The target is the phosphocarrier protein HPr from Bacillota, a small protein that relays phosphate in bacterial sugar uptake. The binder is a nanobody, and its residues are numbered straight along the chain rather than by an antibody scheme.

Target sequence: MKSRTYTIQNSIGLHARPAALFVKQATEFDAKIKVLKDSKEADAKSIISIMALGAKKGTDIMITADGPDDEKAIDALIKLLDSFTD

Starting binder sequence: QVQLQESGGGLVMTGGSLRLSCAVSGRYRSSVSPAWFRQAPGKEREFVSGMNSIDGRTYSADSVKDRFTISRDKTKNTVYLQMNSLKPEDTAVYYCAAFLLYRDRRTGRIIFFDYWGQGTQVTVSS

A model of the two together, with the target as the first chain:
Amino acid sequence: MKSRTYTIQNSIGLHARPAALFVKQATEFDAKIKVLKDSKEADAKSIISIMALGAKKGTDIMITADGPDDEKAIDALIKLLDSFTD
Amino acid sequence: QVQLQESGGGLVMTGGSLRLSCAVSGRYRSSVSPAWFRQAPGKEREFVSGMNSIDGRTYSADSVKDRFTISRDKTKNTVYLQMNSLKPEDTAVYYCAAFLLYRDRRTGRIIFFDYWGQGTQVTVSS
């Protein structure tokens, strides 16, 4: 199991199209992927779960991945998050 | 595709209750993950409550947790939002939404669609 923290940089956060892109990429990996914000946990492969987090610009999240491709999954998702622009 | 029609909005007093309905029709109506959003004047549209189509788990925004409940009647193809203990801050246009994520067999790519109703006004007075 691997984990990494990240601070949301884009203005709309994990809503609408950024959330859909995040979920699409997470779904390509075999690992069980979770996104944590404060005391709340979301399944990275569930669009409803991700949008319910309310992750906006400046929000700290932790991405955890548990599975054979855990490091690849985290690296890909962080790269995707970095690619989001306003 | 998927069509959504809200009903049940209106004027209600603080502390009151209201149930919104969303009729879901179209080809993938049983596969979509439904959700409710709302937009108050001058504010951005925000998530209220939603349901994962695969496991039926529900999620709600902190501001409405324990007061609003999303549910689905599969026989009527209808999604509900039960709103209790209403406050003036709940005044908004409420939108039914539906989300579909699936893997395209031909290309192997993940396809995403979002569908939206036209909205129903909820007004909570003092």

The binder sits over a mostly greasy patch of the target. In the starting model, the target's Ile48 is the busiest residue: the binder's Ser33, Phe47, Tyr59 and Phe99 all rest against it. Phe99, in the long third loop (CDR3), also covers the target's Ile47 and Met51, while Phe37 from the framework reaches Met51 and Phe112 from CDR3 reaches Ala20. Tyr59 and Phe47 both cover Ala52.

Polar contacts frame this patch. Binder Asn52, in CDR2, hydrogen-bonds to the target's Ser46. Binder Asp62 pairs with Lys40, and binder Arg103 pairs with Glu28. Binder Ile110 lies along Lys24, Thr27 and Glu28, and its backbone hydrogen-bonds to Lys24.

Every effect described below rests on how a structure prediction model scores the interface, so poses and outcomes alike are computed, not measured. Each candidate is compared with the running best, which at first is the starting design.

## Candidate 1: Gly50 to Arg

With Gly50 to Arg in place, the binder appears to underperform the running best by a wide margin, as modelled. Gly50 is in CDR2, where it only grazes the target's Ile48. For the variant, the model finds no placement it can trust, so there are no new contacts to read. A plausible reason is that arginine brings bulk and charge to a spot that had no side chain and faces a greasy residue. The starting design remains the running best.

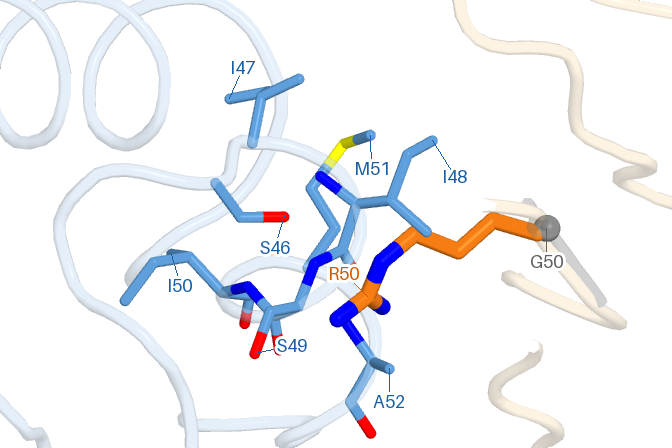
Binder Gly50 (gray) to Arg (orange), laid onto the earlier design's pose, with target residues including Ile48, Ser49 and Ala52 in blue. In every panel, a dashed line is a polar contact in that particular model; a bond that most other predictions lack is treated as absent in the text.

## Candidate 2: Ser33 to Asn, Gly56 to Ser, Asp114 to Ile

One would expect the variant with Ser33 to Asn, Gly56 to Ser and Asp114 to Ile, compared with the running best, to bind the target more tightly. Asn33, in CDR1, still rests against the target's Ile48, as serine did. Position 56 in CDR2 and position 114 in CDR3 have no lasting contact before or after. Elsewhere, binder Phe112 gains the target's Ile47 while Phe99 lets go of Ile48. These small shifts don't explain the predicted gain, and the three mutations can't be separated. All three are carried forward in the new running best.

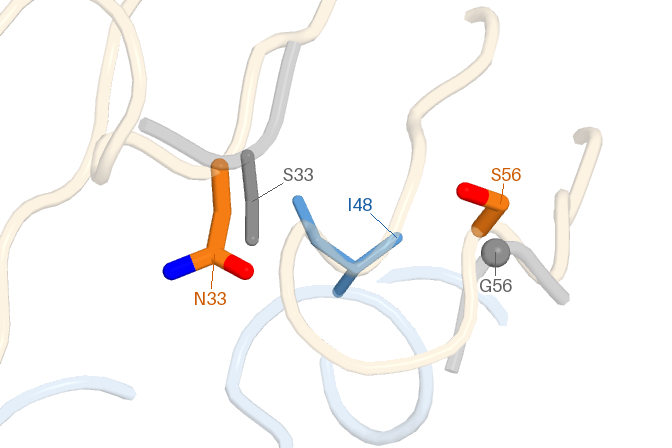
Binder mutations Ser33 to Asn and Gly56 to Ser, with the target's Ile48.

## Candidate 3: Pro34 to Ala, Asn52 to Pro, Phe99 to Ile

Entry type: variant. Change: Pro34 to Ala, Asn52 to Pro and Phe99 to Ile. Predicted verdict: destabilizing for binding. Position 34 in CDR1 grazes the target's Ile48 either way, and Ile99 keeps Phe99's hold on Ile47 and Met51. The clearer change is at position 52, where the hydrogen bond to the target's Ser46 gives way to a greasy contact with Ile48. Proline's side chain has no polar group to replace that bond, which may be part of the cost. Binder Leu101 gains Val23 and Ile47, but Ile110 loses Thr27 and Phe112 loses Ile47. The running best is unchanged.

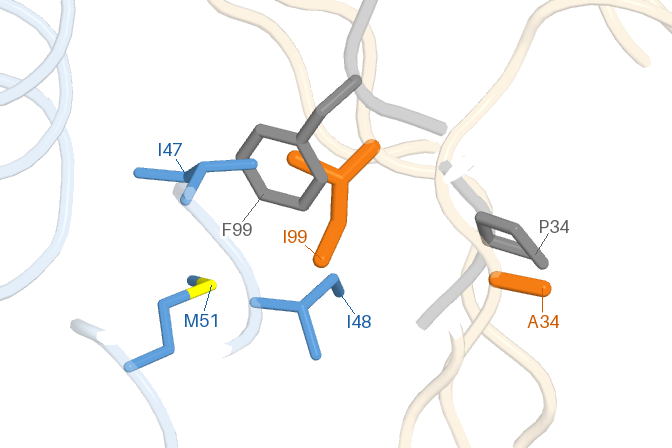
Binder mutations Phe99 to Ile and Pro34 to Ala, with the target's Ile47, Ile48 and Met51.

## Candidate 4: Met51 to Ile, Arg103 to His, Ile110 to Glu

The variant with Met51 to Ile, Arg103 to His and Ile110 to Glu should bind the target less tightly than the running best, according to the model. Binder position 51, in CDR2, only skims the target's Ile48 before and after. In CDR3, His103 no longer pairs with the target's Glu28, and Glu110 keeps only a light touch on Lys24 where isoleucine covered Lys24, Thr27 and Glu28. One likely problem is that Glu110 brings a negative charge to a spot beside the target's own Glu28. Asn52's hydrogen bond to Ser46 and Phe112's contact with Ile47 also disappear. These mutations are set aside.

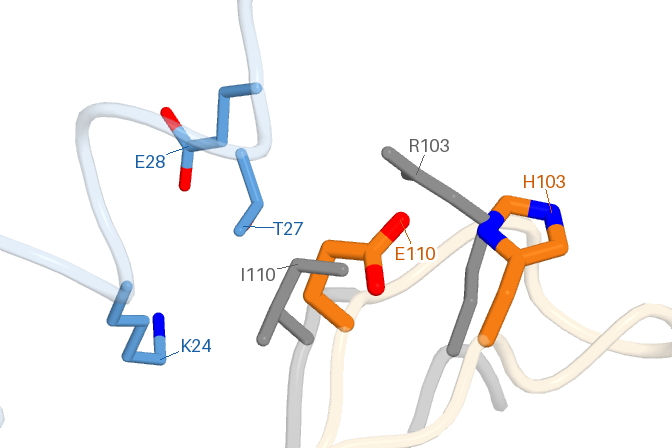
Binder mutations Ile110 to Glu and Arg103 to His, with the target's Lys24, Thr27 and Glu28.

## Candidate 5: Pro34 to Tyr, Asn52 to Lys, Leu101 to Lys

With Pro34 to Tyr, Asn52 to Lys and Leu101 to Lys in place, the binder appears to underperform the running best, and the predicted loss is large. Tyr34 still only grazes the target's Ile48. Lys52 skims Ser46 without the hydrogen bond that asparagine makes. Leu101, in CDR3, lightly touches Val23 and Thr27, whereas Lys101 sits near the target's Lys45, and two positive charges close together probably repel.

The rest of the interface rearranges. Binder Arg109 takes over the pairing with Glu28 from Arg103, Glu44 reaches Ile12, Phe112 trades Ala20 for Val23, and Ile110 loses Lys24. The running best stays as it was.

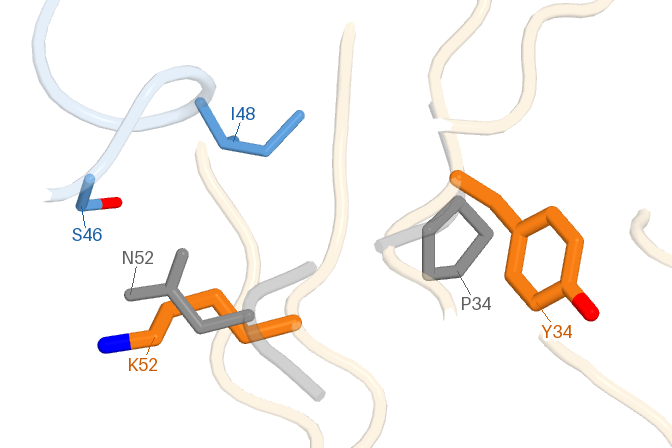
Binder mutations Asn52 to Lys and Pro34 to Tyr, with the target's Ser46 and Ile48.

## Candidate 6: Tyr59 to His, Phe99 to Ile, Phe112 to Leu

One would expect the variant with Tyr59 to His, Phe99 to Ile and Phe112 to Leu, compared with the running best, to bind the target more weakly. Tyr59, at the end of CDR2, covers the target's Ile48, Ser49 and Ala52; His59 keeps the first two but loses Ala52, perhaps because it is smaller and more polar. Ile99 holds Met51 but not Ile47. Leu112 keeps Ala20 and swaps Ile47 for Ala16.

Binder Phe37 also loses Met51, Ile110 loses Thr27, and Arg103 comes close to the like-charged Lys24. Leu101 gains Ala20 and the backbone of Ser60 gains a hydrogen bond to Lys40, evidently without making up the difference. None of the three mutations is kept.

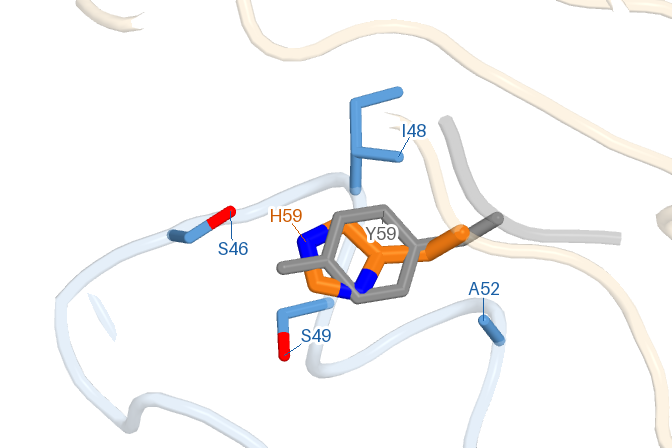
Binder mutation Tyr59 to His, with the target's Ser46, Ile48, Ser49 and Ala52.

## Candidate 7: Asn33 to Arg, Leu101 to Ile, Arg103 to Ser

Entry type: variant. Change: Asn33 to Arg, Leu101 to Ile and Arg103 to Ser. Predicted verdict: strongly destabilizing for binding. Arg33 still rests against the target's Ile48, but it sets a charged side chain against a greasy one, a poor match that may contribute. Ile101 settles on Ile47, and Ser103, having no charge, drops the pairing with Glu28. The whole pose shifts as well: binder Phe99 gains Ile48, Ile114 gains Ala16, and Ile110 loses Thr27. With so much moving, no single mutation can be blamed. The running best holds its place.

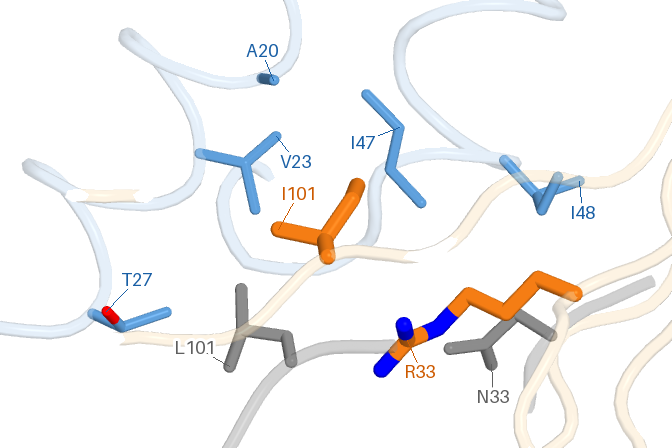
Binder mutations Asn33 to Arg and Leu101 to Ile, with target residues including Val23, Ile47 and Ile48.

## Candidate 8: Asn33 to Leu, Asn52 to Thr, Tyr59 to Asn

The variant with Asn33 to Leu, Asn52 to Thr and Tyr59 to Asn should, by prediction, bind the target less tightly than the running best. Leu33 loses the contact with the target's Ile48 that Asn33 makes. Thr52 gives up the hydrogen bond to Ser46 and touches Ile48 instead. Asn59 keeps only Ala52 of tyrosine's three partners, as might be expected of a much smaller side chain with no aromatic ring. Binder Phe99 picks up Ile48, which doesn't appear to compensate. The running best carries on unchanged.

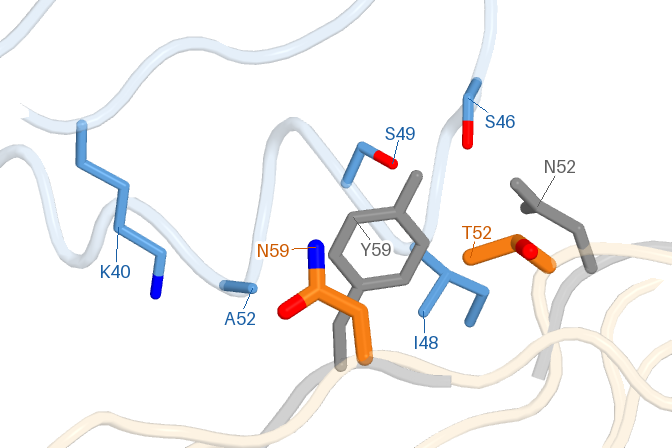
Binder mutations Tyr59 to Asn and Asn52 to Thr, with target residues including Ser46, Ile48 and Ala52.

## Candidate 9: Phe112 to Val

With Phe112 to Val in place, the binder appears to outbind the running best in the model's estimate. Phe112, in CDR3, covers the target's Ala20 and Ile47; Val112 keeps Ala20 and gives up Ile47. Around it, the pairing with Glu28 passes from binder Arg103 to Arg109, and Ile110 loses Lys24.

The contact list gets no richer, so it doesn't explain the gain. Perhaps a smaller greasy side chain simply suits the small Ala20 better. Because this mutation is made alone, the predicted improvement belongs to it. Val112 joins the running best.

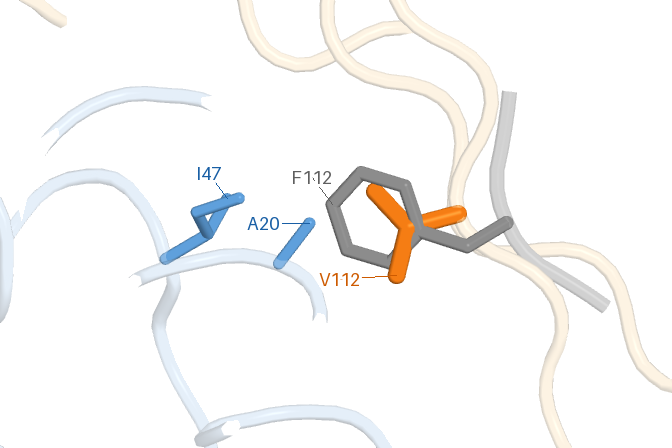
Binder mutation Phe112 to Val, with the target's Ala20 and Ile47.

## Candidate 10: Gly50 to Ser, Asn52 to Tyr, Ile114 to Thr

One would expect the variant with Gly50 to Ser, Asn52 to Tyr and Ile114 to Thr, compared with the running best, to bind the target much more weakly. Before the change, binder Gly50 grazes the target's Ile48, Asn52 hydrogen-bonds to Ser46, and Ile114 lightly touches Ala16, Arg17 and Ala20. Afterwards the model offers no dependable pose, so the fate of these contacts is unknown. Added bulk in CDR2 may be to blame, since serine and tyrosine are both larger than what they replace. The running best stands.

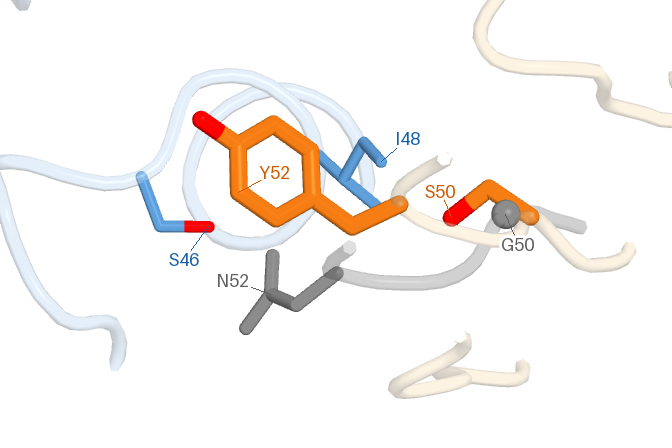
Binder mutations Asn52 to Tyr and Gly50 to Ser, with the target's Ser46 and Ile48.

## Candidate 11: Gly50 to Pro, Tyr59 to Phe, Arg109 to Asn

Entry type: variant. Change: Gly50 to Pro, Tyr59 to Phe and Arg109 to Asn. Predicted verdict: strongly destabilizing for binding. In the running best, Tyr59 covers the target's Ile48, Ser49 and Ala52, while Arg109 pairs with Glu28 but also sits near the like-charged Lys24. Once more the variant has no reliable placement, so its contacts can't be compared. Asparagine has no charge to pair with Glu28, but nothing here isolates that loss from the changes at positions 50 and 59. All three are dropped.

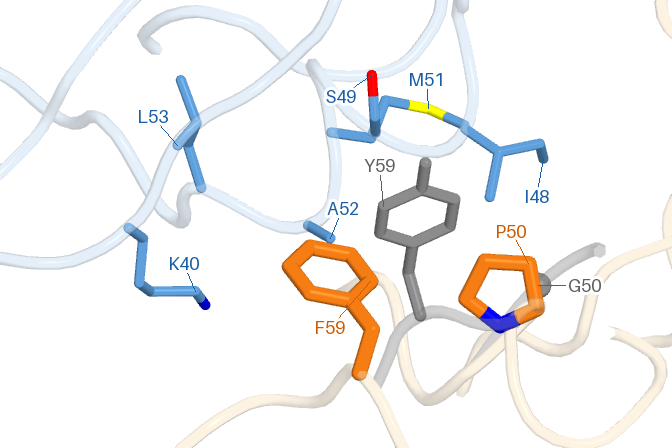
Binder mutations Tyr59 to Phe and Gly50 to Pro, laid onto the earlier design's pose, with target residues including Ile48, Ser49 and Ala52.

## Candidate 12: Ser53 to Ala, Ile54 to Asp, Phe113 to Pro

The variant with Ser53 to Ala, Ile54 to Asp and Phe113 to Pro should bind the target more tightly than the running best, the model suggests. None of these positions, two in CDR2 and one in CDR3, has a lasting contact with the target before or after, so any benefit must be indirect.

Nearby, binder Phe99 gains the target's Ala16, and Ile110 regains Lys24 and strengthens its contact with Glu28. Arg109 leaves both Glu28 and Lys24, losing an attraction and a repulsion together. Which mutation matters can't be told. All three enter the running best.

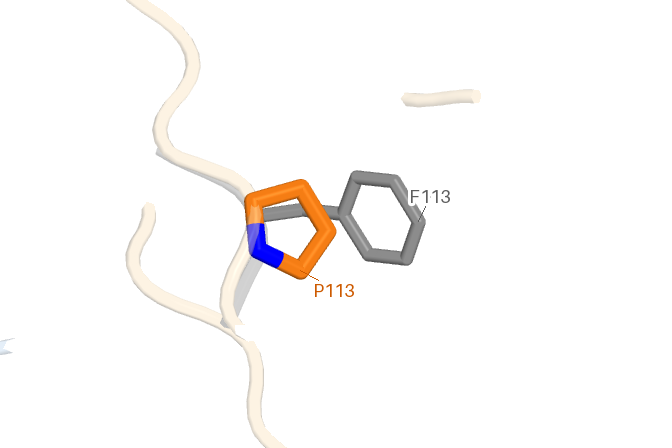
Binder mutation Phe113 to Pro, with no target residue close enough to be drawn.

## Candidate 13: Val32 to Ala

With Val32 to Ala in place, the binder appears to match the running best, as far as the model can tell. Position 32 lies in CDR1 but has no lasting contact with the target, with either residue. Trimming a side chain that the target doesn't meet would plausibly change little. Val32 is retained.

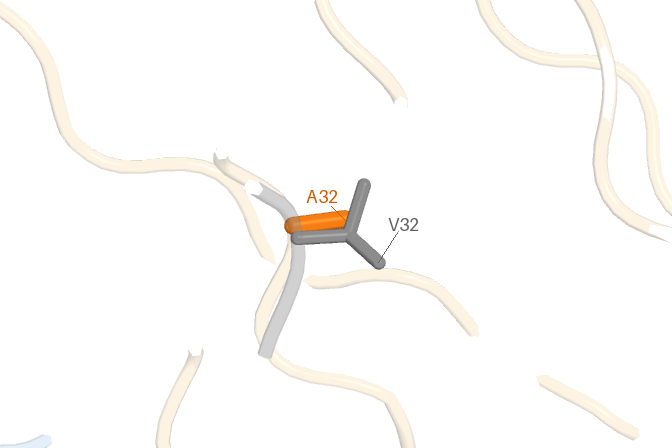
Binder mutation Val32 to Ala, with no target residue close enough to be drawn.

## Candidate 14: Ile111 to Val

One would expect the Ile111 to Val variant, compared with the running best, to bind the target just as tightly. Although position 111 is in CDR3, between two residues that do meet the target, it makes no lasting contact itself. Isoleucine and valine are also close in size and equally greasy, which fits the flat result. The running best keeps Ile111.

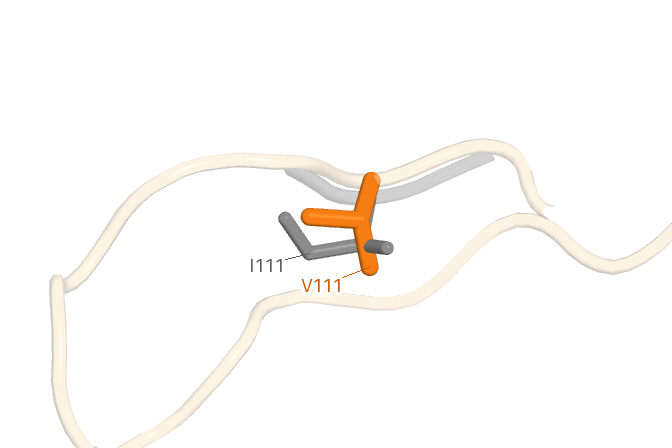
Binder mutation Ile111 to Val, with no target residue close enough to be drawn.

## Candidate 15: Leu101 to Ile, Arg109 to Glu, Ile111 to Val

Entry type: variant. Change: Leu101 to Ile, Arg109 to Glu and Ile111 to Val. Predicted verdict: neutral for binding. Leu101 lightly touches the target's Val23, Thr27 and Lys45, while Ile101 settles on Thr27 alone. Position 109 swaps a positive charge for a negative one, but neither residue holds a target contact here, which may be why the reversal goes unnoticed. The backbone of binder Ile110 gains a hydrogen bond to Lys24, with no visible benefit. The running best is kept.

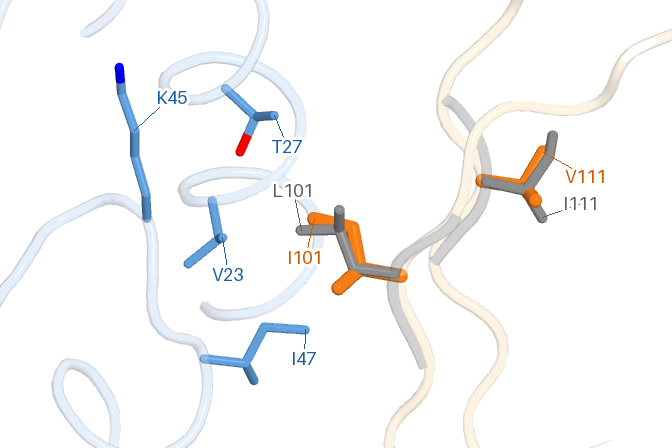
Binder mutations Leu101 to Ile and Ile111 to Val, with the target's Val23, Thr27, Lys45 and Ile47.

## Candidate 16: Asn52 to Ser, Tyr59 to Leu, Ile110 to Pro

The variant with Asn52 to Ser, Tyr59 to Leu and Ile110 to Pro should bind the target far less tightly than the running best, by the model's reckoning. Leu59 still covers the target's Ile48, Ser49 and Ala52, and Pro110 still covers Lys24, Thr27 and Glu28. Ser52, however, loses the hydrogen bond to Ser46 and only skims Ile48, perhaps because serine is shorter than asparagine.

Further off, binder Asn33 and Phe47 both lose Ile48, and Phe99 loses Ala16. Ile114 gains Ala20, and Arg103's side chain gains a hydrogen bond to the backbone of Thr27. The mutations can't be ranked by blame, and none is adopted.

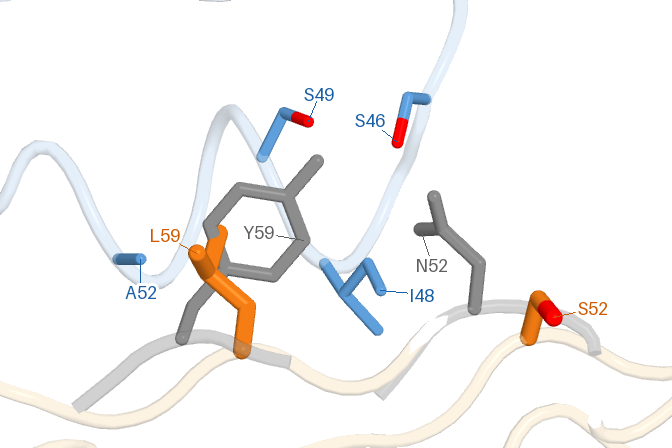
Binder mutations Tyr59 to Leu and Asn52 to Ser, with the target's Ser46, Ile48, Ser49 and Ala52.

## Candidate 17: Leu101 to Ile

With Leu101 to Ile in place, the binder appears to match the running best in the prediction. Tested alone, the mutation again trades light touches on the target's Val23, Thr27 and Lys45 for a firmer contact with Thr27. The two side chains are the same size and equally greasy, so an even result is unsurprising. Leu101 stays in the running best.

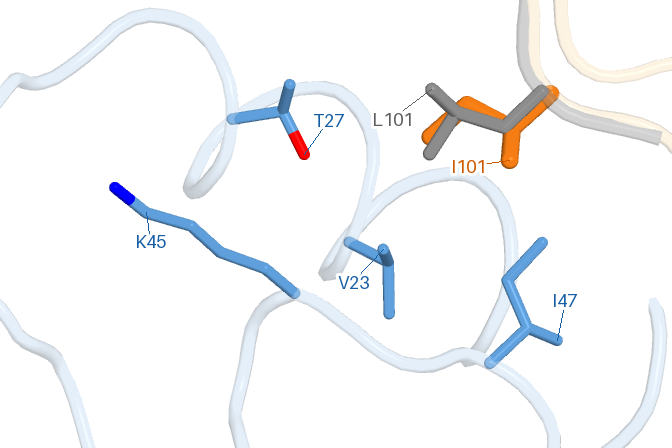
Binder mutation Leu101 to Ile, with the target's Val23, Thr27, Lys45 and Ile47.

## Candidate 18: Ser30 to Asp, Leu101 to Ile, Arg109 to Glu

One would expect the variant with Ser30 to Asp, Leu101 to Ile and Arg109 to Glu, compared with the running best, to bind the target just as tightly. Asp30, in CDR1, adds a negative charge but meets nothing on the target, and Glu109 is equally free of contacts. Ile101 rests on the target's Thr27, and the backbone of binder Ile110 hydrogen-bonds to Lys24. Charges placed away from any partner probably have little to act on. The running best does not change.

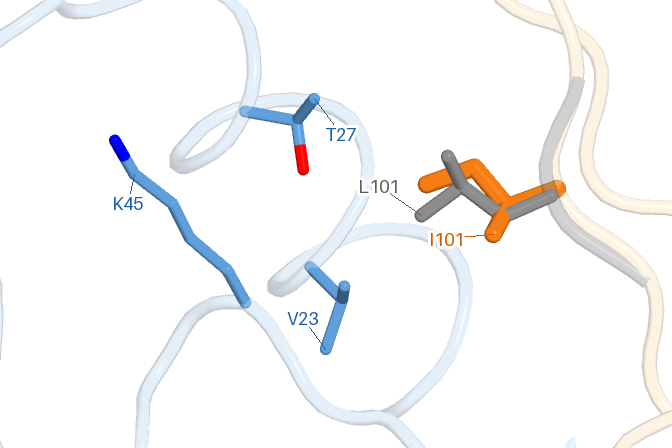
Binder mutation Leu101 to Ile, with the target's Val23, Thr27 and Lys45.

## Candidate 19: Asn52 to Gly

Entry type: variant. Change: Asn52 to Gly. Predicted verdict: destabilizing for binding. Gly52 has no side chain to hydrogen-bond with the target's Ser46, and it merely grazes Ile48. Binder Ile110 also loses its contact with Glu28. Since nothing else is mutated, the predicted loss can be assigned to position 52, and the missing hydrogen bond is the likeliest reason. Asn52 is kept.

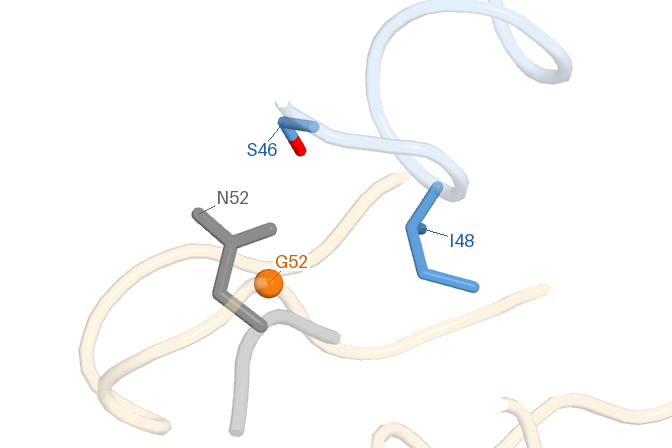
Binder mutation Asn52 to Gly, with the target's Ser46 and Ile48.

## The final design

The overall best is the design from Candidate 12. It carries Asn33, Ser56 and Ile114, then Val112, then Ala53, Asp54 and Pro113, and it is predicted to bind far better than the starting design. Whether it binds in reality is unknown.

Final binder sequence: QVQLQESGGGLVMTGGSLRLSCAVSGRYRSSVNPAWFRQAPGKEREFVSGMNADDSRTYSADSVKDRFTISRDKTKNTVYLQMNSLKPEDTAVYYCAAFLLYRDRRTGRIIVPIYWGQGTQVTVSS

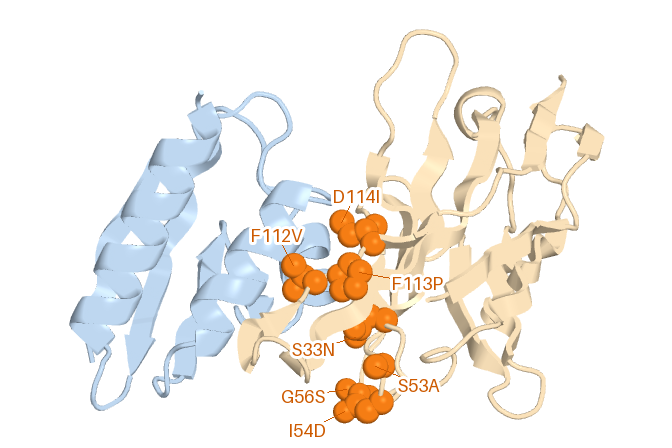
The whole final complex, with the target in pale blue, the binder in pale orange, and side chains that differ from the start as orange spheres.

## What this target wants from a binder

The predictions favor a greasy surface over the target's Ile47, Ile48, Met51 and Ala52, with a polar contact at Ser46. Position 52 is the clearest case. Asparagine reaches Ser46, glycine alone weakens predicted binding, and proline, lysine, threonine, tyrosine and serine all appear in weaker combinations.

Position 59 seems to want a large aromatic side chain, ideally tyrosine, over Ile48, Ser49 and Ala52. Histidine, asparagine, phenylalanine and leucine all occur in weaker candidates, though never alone. Phenylalanine at position 99 is likewise favored over isoleucine, again only from combinations. Framework residues Phe37, Phe47 and Asp62 hold Met51, Ile48 and Lys40 in the models, but they are never varied.

In CDR3, position 112 favors a compact greasy residue against Ala20: valine beats phenylalanine in a clean test. Position 110 suits isoleucine beside Lys24, Thr27 and Glu28; glutamate and proline both appear in weaker combinations. Ile114 lies against Ala16 and Arg17 in the final model, but its own contribution is not isolated.

The plainest thing to avoid is a side chain at position 50. Arginine alone is predicted to be very harmful, and serine and proline appear in combinations that fare just as badly. Lysine at position 101, near Lys45, also looks risky, while leucine and isoleucine there are interchangeable. A salt bridge to Glu28 seems optional, since the final model has none. Positions 32 and 111, which don't touch the target, tolerate small greasy swaps and offer little to gain.